# Mutating a helical minibinder against a GyrI-like protein

The starting design was a 63-residue minibinder with two helices, modelled against a GyrI-like domain-containing protein from Tateyamaria. All structures and binding outcomes described here were computed, not measured.

Target sequence: MAEVVTLDALVLGGVRRRFPVVERLALIPSAFDALSVLQRRAGILVSGPETALYQIMGDDIEVTVGVPMDEMLPGFERFEIARARALWHRHRGPLAGLPQVYQMLHAEADAQGLTPTGIAREAYRIIAENDAHNVCDVYLDVE

Starting design: MKLSDEEIEALKEELRAAEEEYAARLRRRARRGGGREDRILAALFEAFVGFAIFRLEHYLRPD

A model of the two together, with the target as the first chain:
């Protein structure tokens, strides 16, 4: 079901924010509004998949959102993502199904004796008007 | 840093409520001429909420 793959190093141009999951969760929508201003100002095209990278930091989640980008557009910060190994699953359908994908990936890591690093990635291949047609590649980084 | 089952469920409810509020805001913008960019923002927020809910279930729940 899930495969271990090698992810080449890449450079994301985007924004990074840290969210305290256990406190002030109502502030998350306003933080995403701030991220959206940069994306709209830049006029991001569909030349590469929008990518989210999550890193667990104690009780916080650090979120990096961006696109593969060689030269940074104004307002975009450069994030260099090192080569890594990850368990991979291609999710088709509503993104409400992603918690179950992460459950499966962690179960697969356990079954294979792999140790998750605390980093997860999502590449949004297709975001359709009908969310039954979404395609999102999900990666759970492993040591 | 353990949370009780009640605290975890309350946080999950807050996350789902925040997601619904943000999605409703974006649907209103889309009807006034929003488009693909608003769909992507909604997807990003929905995906983040999903990851956060998973984290609450797997990393913060007591043994």
């Amino acid at each position: 079901m899930a495969e271990v793959v090698t992810l080449d190093a890449l450079v994301l141009g985007g924004v990074r924010r840290r969210f305290p999951v256990v406190e002030r969760l109502a502030l998350i929508p306003s933080a995403f509004d701030a991220l959206s201003v940069l994306q709209r100002r830049a006029g991001i095209l569909v030349s590469g998949p929008e990518t989210a990278l999550y890193q667990i930091m104690g009780d916080d989640i650090e979120v990096t959102v961006g696109v593969p980008m060689d030269e940074m557009l104004p307002g975009f910060e450069r994030f260099e993502i090192a080569r890594a190994r990850a368990l991979w699953h291609r999710h088709r359908g509503p993104l409400a199904g992603l918690p179950q994908v992460y459950q499966m990936l962690h179960a697969e890591a356990d079954a294979q004796g792999l140790t998750p690093t605390g980093i997860a990635r999502e590449a949004y291949r297709i975001i359709a008007e009908n969310d039954a047609h979404n395609v999102c590649d999900v990666y759970l980084d492993v040591e | 840093m353990k949370l009780s089952d009640e605290e975890i469920e309350a946080l999950k409810e807050e996350l789902r409520a925040a997601e619904e509020e943000y999605a409703a805001r974006l649907r209103r913008r889309a009807r006034r001429g929003g488009g693909r960019e608003d769909r992507i923002l909604a997807a990003l927020f929905e995906a983040f909420v999903g990851f956060a809910i998973f984290r609450l279930e797997h990393y913060l729940r007591p043994d």

The binder's second helix made most of the contacts, laying nonpolar side chains against the target's helices and strands. Its first helix rested along target Leu25, Pro29 and Asp33. Each candidate was compared with the parent sequence, the best design up to that point.

## Leu41 to Gln and Ala47 to Gly

With Leu41 to Gln and Ala47 to Gly, the binder was predicted to bind far more avidly, and this became the parent sequence. Both sites lay in the second helix. Leu41 had only rested on target Ser36, whereas glutamine's amide hydrogen-bonded to Ser36 and Asp33. Gly47 gave up alanine's packing on target Tyr124, perhaps letting the helix settle closer, as binder Ala43 now reached that ring. Either mutation could have been responsible.

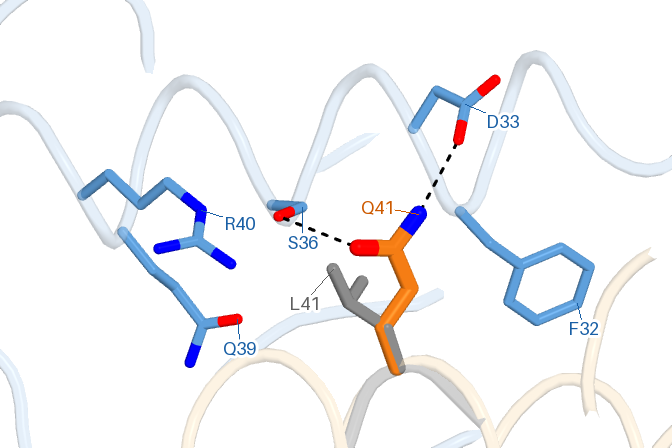
Leu41 to Gln beside target Asp33 and Ser36, with the old side chain gray, the new one orange and target residues blue. In every panel, a dashed line is a polar contact in that particular model; a bond that most other predictions lack is treated as absent in the text.

## Tyr22 to Arg and Ile40 to Arg

Tyr22 to Arg with Ile40 to Arg was predicted to be sharply affinity-lowering. Arg22, in the first helix, replaced tyrosine's packing and hydrogen bond at target Asp33 with a salt bridge. Arg40, in the second, paired with target Glu50, but binder Arg36 lost its own bridge there. The new charges apparently failed to repay what they displaced.

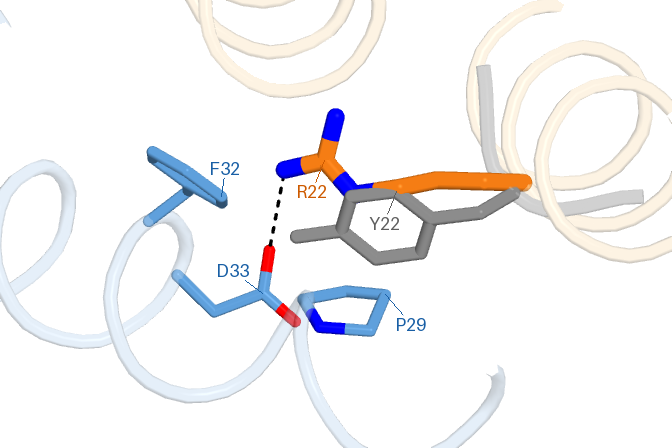
Tyr22 to Arg near target Pro29, Phe32 and Asp33.

## Glu37 to Gln and Gly50 to Gln

Glu37 to Gln with Gly50 to Gln strengthened predicted binding, and both were carried forward. Gln37, early in the second helix, stayed against target Arg40 and added a hydrogen bond to target Gln39. Midway along, Gly50 had only grazed target Pro99, while glutamine covered Pro99 and Ala96, plausibly filling unused space.

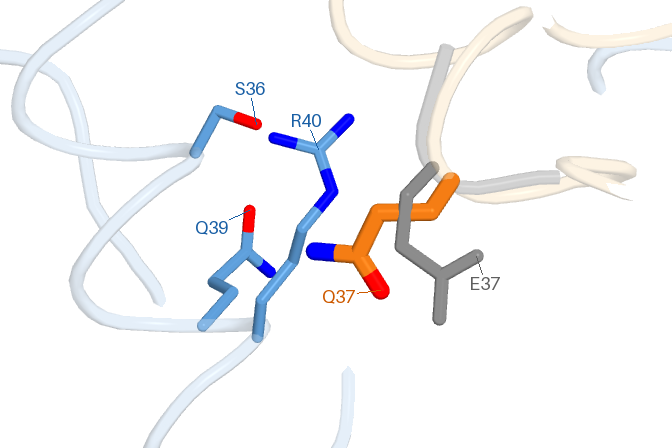
Glu37 to Gln beside target Gln39 and Arg40.

## Leu44 to Tyr and Phe54 to Tyr

With Leu44 to Tyr and Phe54 to Tyr, the binder was expected to hold the target much less firmly, and no reliable pose emerged. Leu44 had lain among target Phe32, Glu50 and Tyr124, and Phe54 along the target helix spanning Pro99 to His106. Extra bulk or a poorly accommodated hydroxyl may have interfered.

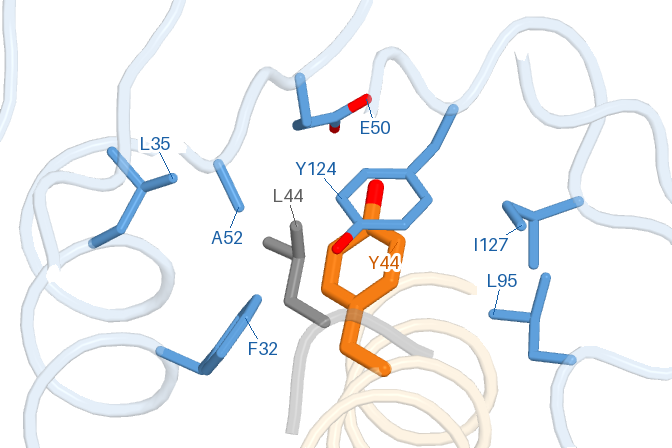
Leu44 to Tyr among target Phe32, Glu50 and Tyr124.

## Gly47 to Met and Phe48 to Val

Set against the parent sequence, the Gly47 to Met and Phe48 to Val candidate was a far weaker predicted binder, with no dependable placement. Phe48 had filled a hydrophobic pocket of target Phe19, Ile28, Phe32, Tyr54, Ile61 and Val63. Valine probably underfilled it, while methionine may have crowded the neighbouring surface.

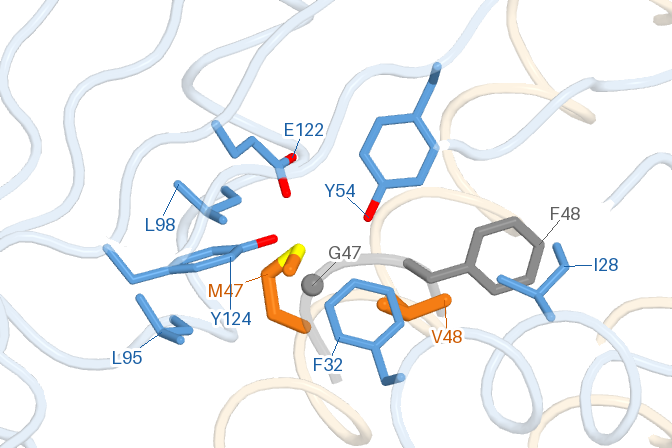
Phe48 to Val and Gly47 to Met near target Phe32, Tyr54 and Tyr124.

## Ile40 to Gly and Gly47 to Ala

Carrying Ile40 to Gly and Gly47 to Ala, the binder was impaired in predicted binding. Glycine surrendered isoleucine's packing on target Glu50, Tyr124 and Ile127, and glycine also tends to loosen helices. Ala47 regained target Tyr124 as binder Ala43 lost it, suggesting that the added methyl propped the helix away.

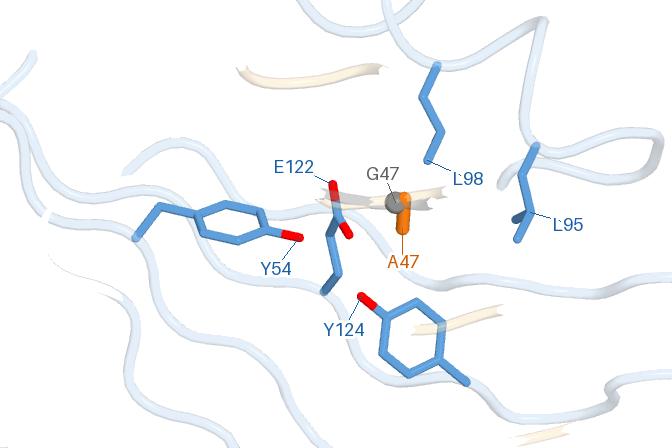
Gly47 to Ala near target Tyr54, Glu122 and Tyr124.

## Ala43 to Met and Phe48 to Leu

With Ala43 to Met and Phe48 to Leu, the model suggested less avid binding. Met43 kept alanine's contacts with target Tyr124 and Ile127 and reached Leu95 and Asn134. The smaller Leu48, however, lost target Phe19 and Ile61, so added surface contact may not have offset an emptier pocket.

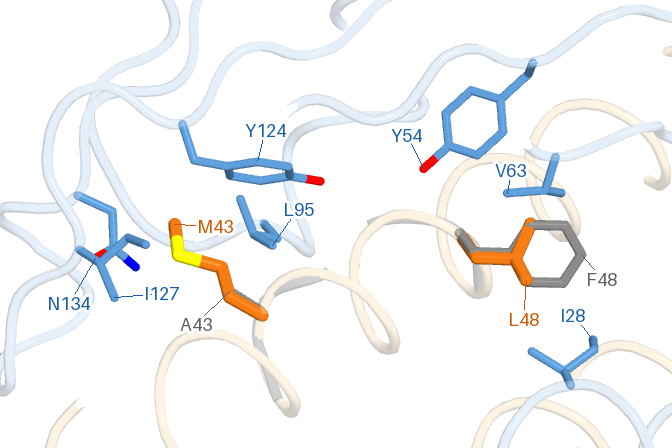
Phe48 to Leu and Ala43 to Met near target Tyr54, Val63, Tyr124 and Ile127.

## Gly47 to Ala and Gln50 to Gly

Gly47 to Ala with Gln50 to Gly was computed to be affinity-lowering. Both restored starting residues. Ala47 again met target Tyr124 while binder Ala43 lost it, and Gly50 gave up glutamine's packing on target Ala96 and Pro99. The individual costs could not be separated.

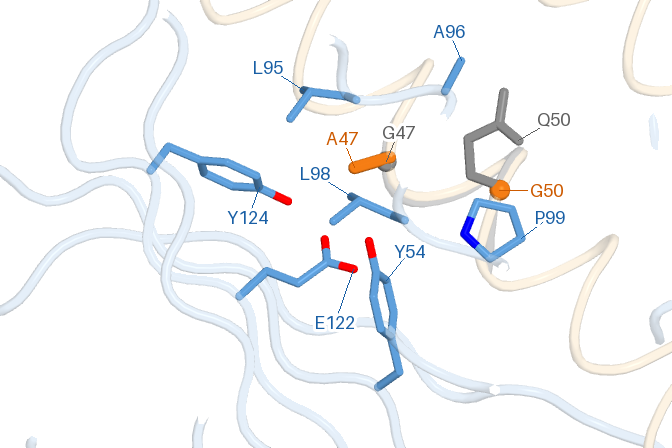
Gly47 to Ala and Gln50 to Gly near target Ala96, Pro99 and Tyr124.

## Ile40 to Leu and Phe48 to Trp

Ile40 to Leu with Phe48 to Trp weakened predicted binding. Leu40 kept target Glu50 but lost Tyr124 and Ile127, hinting that isoleucine's branching fitted better. Tryptophan retained most pocket contacts but missed target Phe19, so the larger ring brought no evident gain.

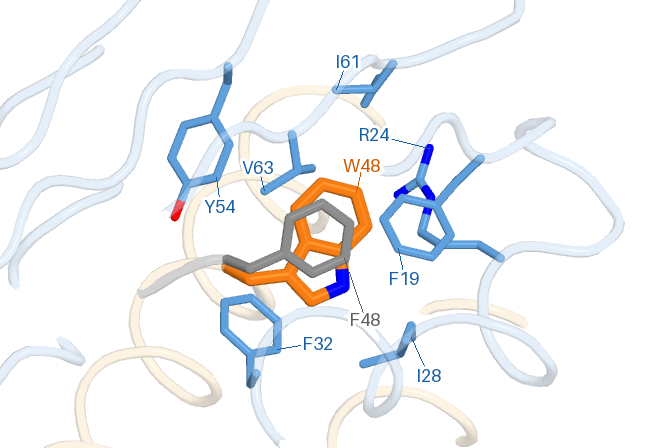
Phe48 to Trp among target Phe19, Ile28, Phe32 and Tyr54.

## Met1 to Leu and Phe48 to Met

With Met1 to Leu and Phe48 to Met, the modelled binder held the target less firmly. At the amino terminus, leucine touched target Val22 and Asp59 just as methionine had. Met48 lost target Ile61 and Val63, making the exchange of a flat ring for a flexible chain the likelier cause.

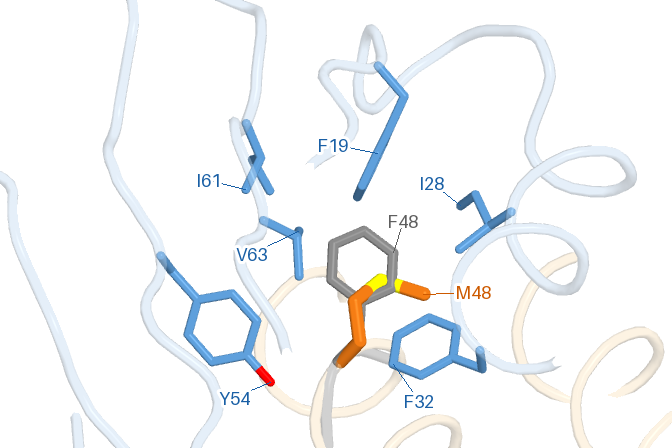
Phe48 to Met among target Phe19, Phe32, Ile61 and Val63.

## Phe48 to Tyr and Phe54 to Met

The Phe48 to Tyr and Phe54 to Met candidate was predicted to be a much weaker binder than the parent sequence, and its pose was uncertain. Tyrosine would bring a hydroxyl into the nonpolar pocket, while methionine removed the ring that had lain against target Tyr102 and His106. Either might have been costly.

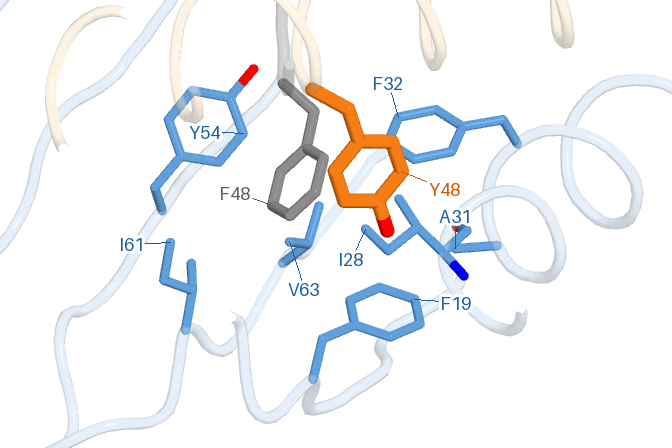
Phe48 to Tyr, laid onto the earlier design's pose, among target Phe19, Ile28, Phe32 and Val63.

## Glu46 to Trp and Phe48 to Ile

Carrying Glu46 to Trp and Phe48 to Ile, the binder was severely impaired in predicted binding and could not be placed reliably. Glu46 had rested on target Leu95, where tryptophan may have been too bulky. Isoleucine, though hydrophobic, probably lacked phenylalanine's reach into the pocket.

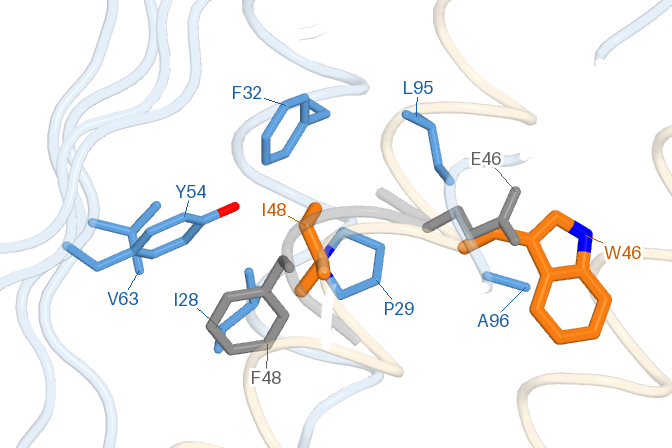
Phe48 to Ile and Glu46 to Trp near target Phe32, Tyr54 and Leu95.

## Gln41 to Leu and Gln50 to Ser

With Gln41 to Leu and Gln50 to Ser, the binder was expected to bind far less avidly. Leucine packed against target Phe32 and Ser36 but could not reproduce glutamine's hydrogen bonds to Asp33, Ser36 and Arg40. Ser50 bonded to the backbone of target Leu95 but left Ala96. The result was consistent with position 41 needing a polar group, without isolating it.

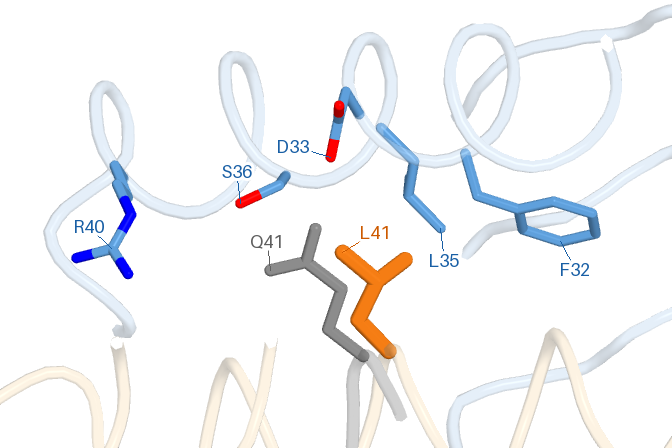
Gln41 to Leu beside target Asp33, Ser36 and Arg40.

## Tyr22 to Asp and Phe51 to Ile

Tyr22 to Asp with Phe51 to Ile was predicted to be strongly affinity-lowering, leaving no trustworthy pose. Aspartate put a negative charge where tyrosine had bonded to target Asp33, presumably inviting repulsion. Isoleucine removed the ring that had fitted among target Tyr54, Ile56, Ile61 and Tyr102.

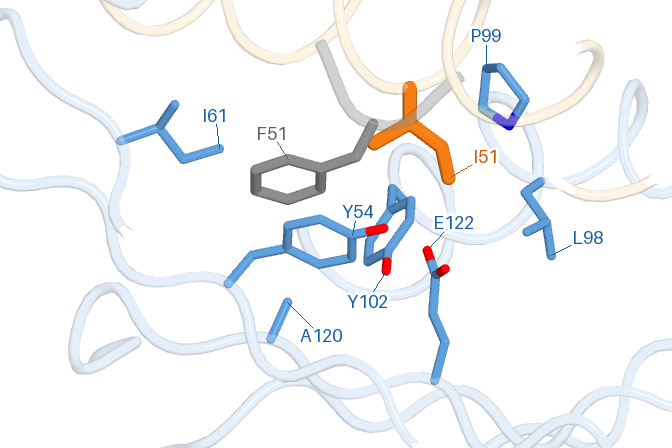
Phe51 to Ile near target Tyr54, Ile61 and Tyr102.

## Arg39 to His and Glu46 to Tyr

Arg39 to His with Glu46 to Tyr greatly weakened predicted binding, and the binder's position was unresolved. Arg39 had gripped a target loop through a salt bridge to Glu129 and a hydrogen bond to the Ile127 backbone. Histidine, shorter and mostly neutral, probably could not do likewise, and tyrosine may have crowded target Leu95.

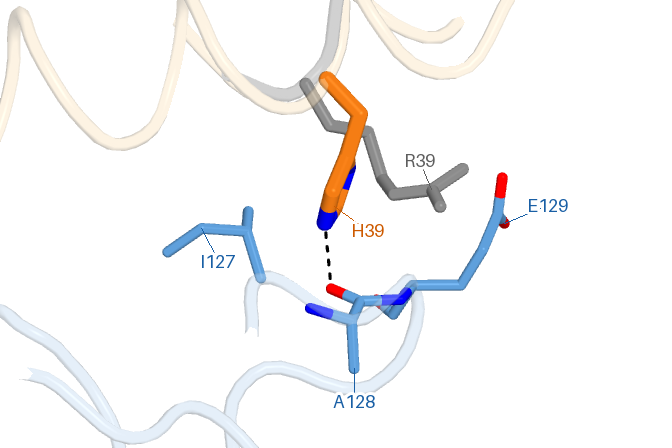
Arg39 to His beside target Ile127, Ala128 and Glu129.

## Ala52 to Leu and Arg55 to Val

With Ala52 to Leu and Arg55 to Val, the binder was predicted to hold the target more firmly, and this became the parent sequence. Leu52, like alanine, only grazed target Ile61, though it also approached Leu25 and Ile28. Val55 gave up arginine's packing and its hydrogen bonds to the backbone of target Gly58 and Asp59. These contacts did not explain the gain, although binder His58 and Tyr59 recovered packing on target His106 and Ile56, respectively.

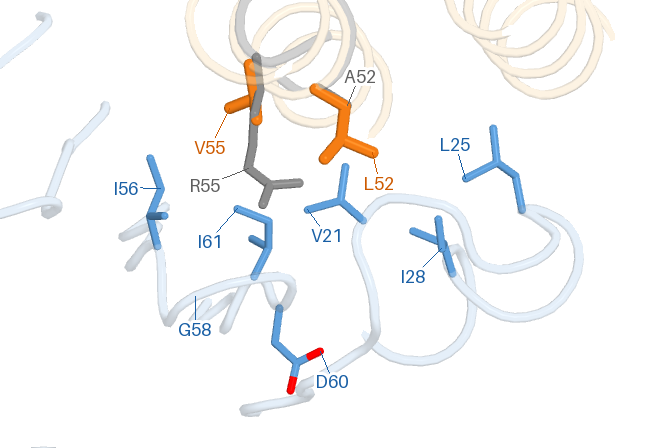
Arg55 to Val and Ala52 to Leu near target Val21, Leu25, Ile56 and Ile61.

## Leu15 to Val and Leu44 to Phe

Against the parent sequence, the Leu15 to Val and Leu44 to Phe candidate was a far weaker predicted binder. Val15, in the first helix, largely lost leucine's contact with target Leu25. Phe44 left target Phe32 and reached Gln39, Thr51, Ala52 and Val65. Binder Tyr22 and Gln41 both lost their hydrogen bonds to target Asp33, suggesting that the binder had shifted.

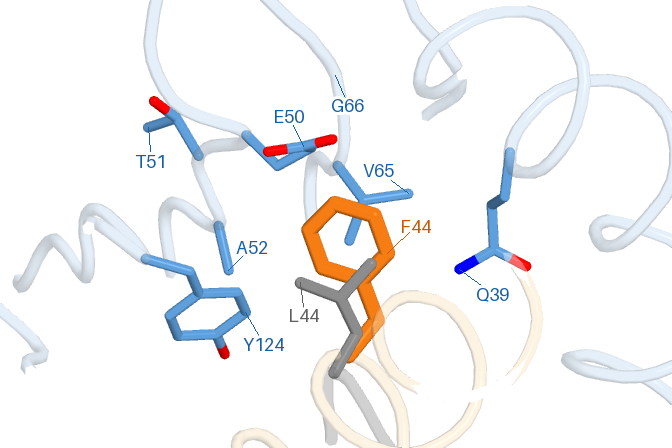
Leu44 to Phe among target Gln39, Glu50, Val65 and Tyr124.

## The final design

The best design combined Glu37 to Gln, Leu41 to Gln, Ala47 to Gly, Gly50 to Gln, Ala52 to Leu and Arg55 to Val. It had a confidently modelled interface and was predicted to bind far better than the starting design.

Final sequence: MKLSDEEIEALKEELRAAEEEYAARLRRRARRGGGRQDRIQAALFEGFVQFLIFVLEHYLRPD

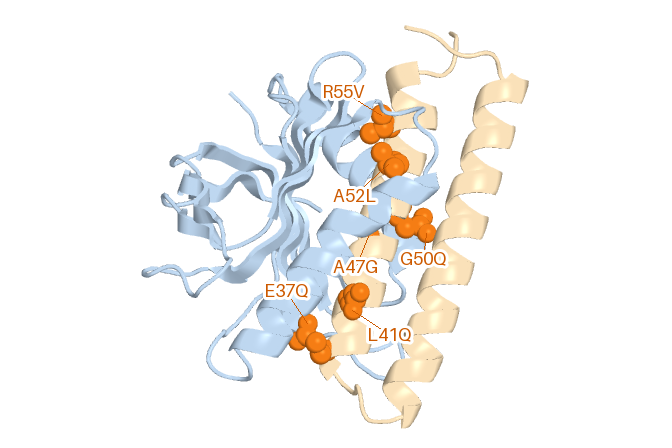
The final complex, with the target pale blue, the binder pale orange and side chains differing from the start as orange spheres.

## What the target wants from a binder

Because mutations came in pairs, individual preferences remained inferences. The predictions favored a hydrophobic face on the binder's second helix: Phe48 in the pocket around target Phe32 and Tyr54, Phe51 and Phe54 against target Tyr102, and Ile40 and Leu44 beside target Tyr124. Glycine at binder position 47 appeared to permit close approach, with Gln50 covering target Ala96 and Pro99, and the nonpolar pair Leu52 and Val55 lying near target Ile61.

Around this core, the predictions favored binder Tyr22 and Gln41 hydrogen-bonding to target Asp33, Gln37 beside target Arg40, and Arg39 pairing with target Glu129. They disfavored candidates that replaced binder Phe48, added a side chain at 47, placed aromatics at 44 or 46, or put a charge at 22.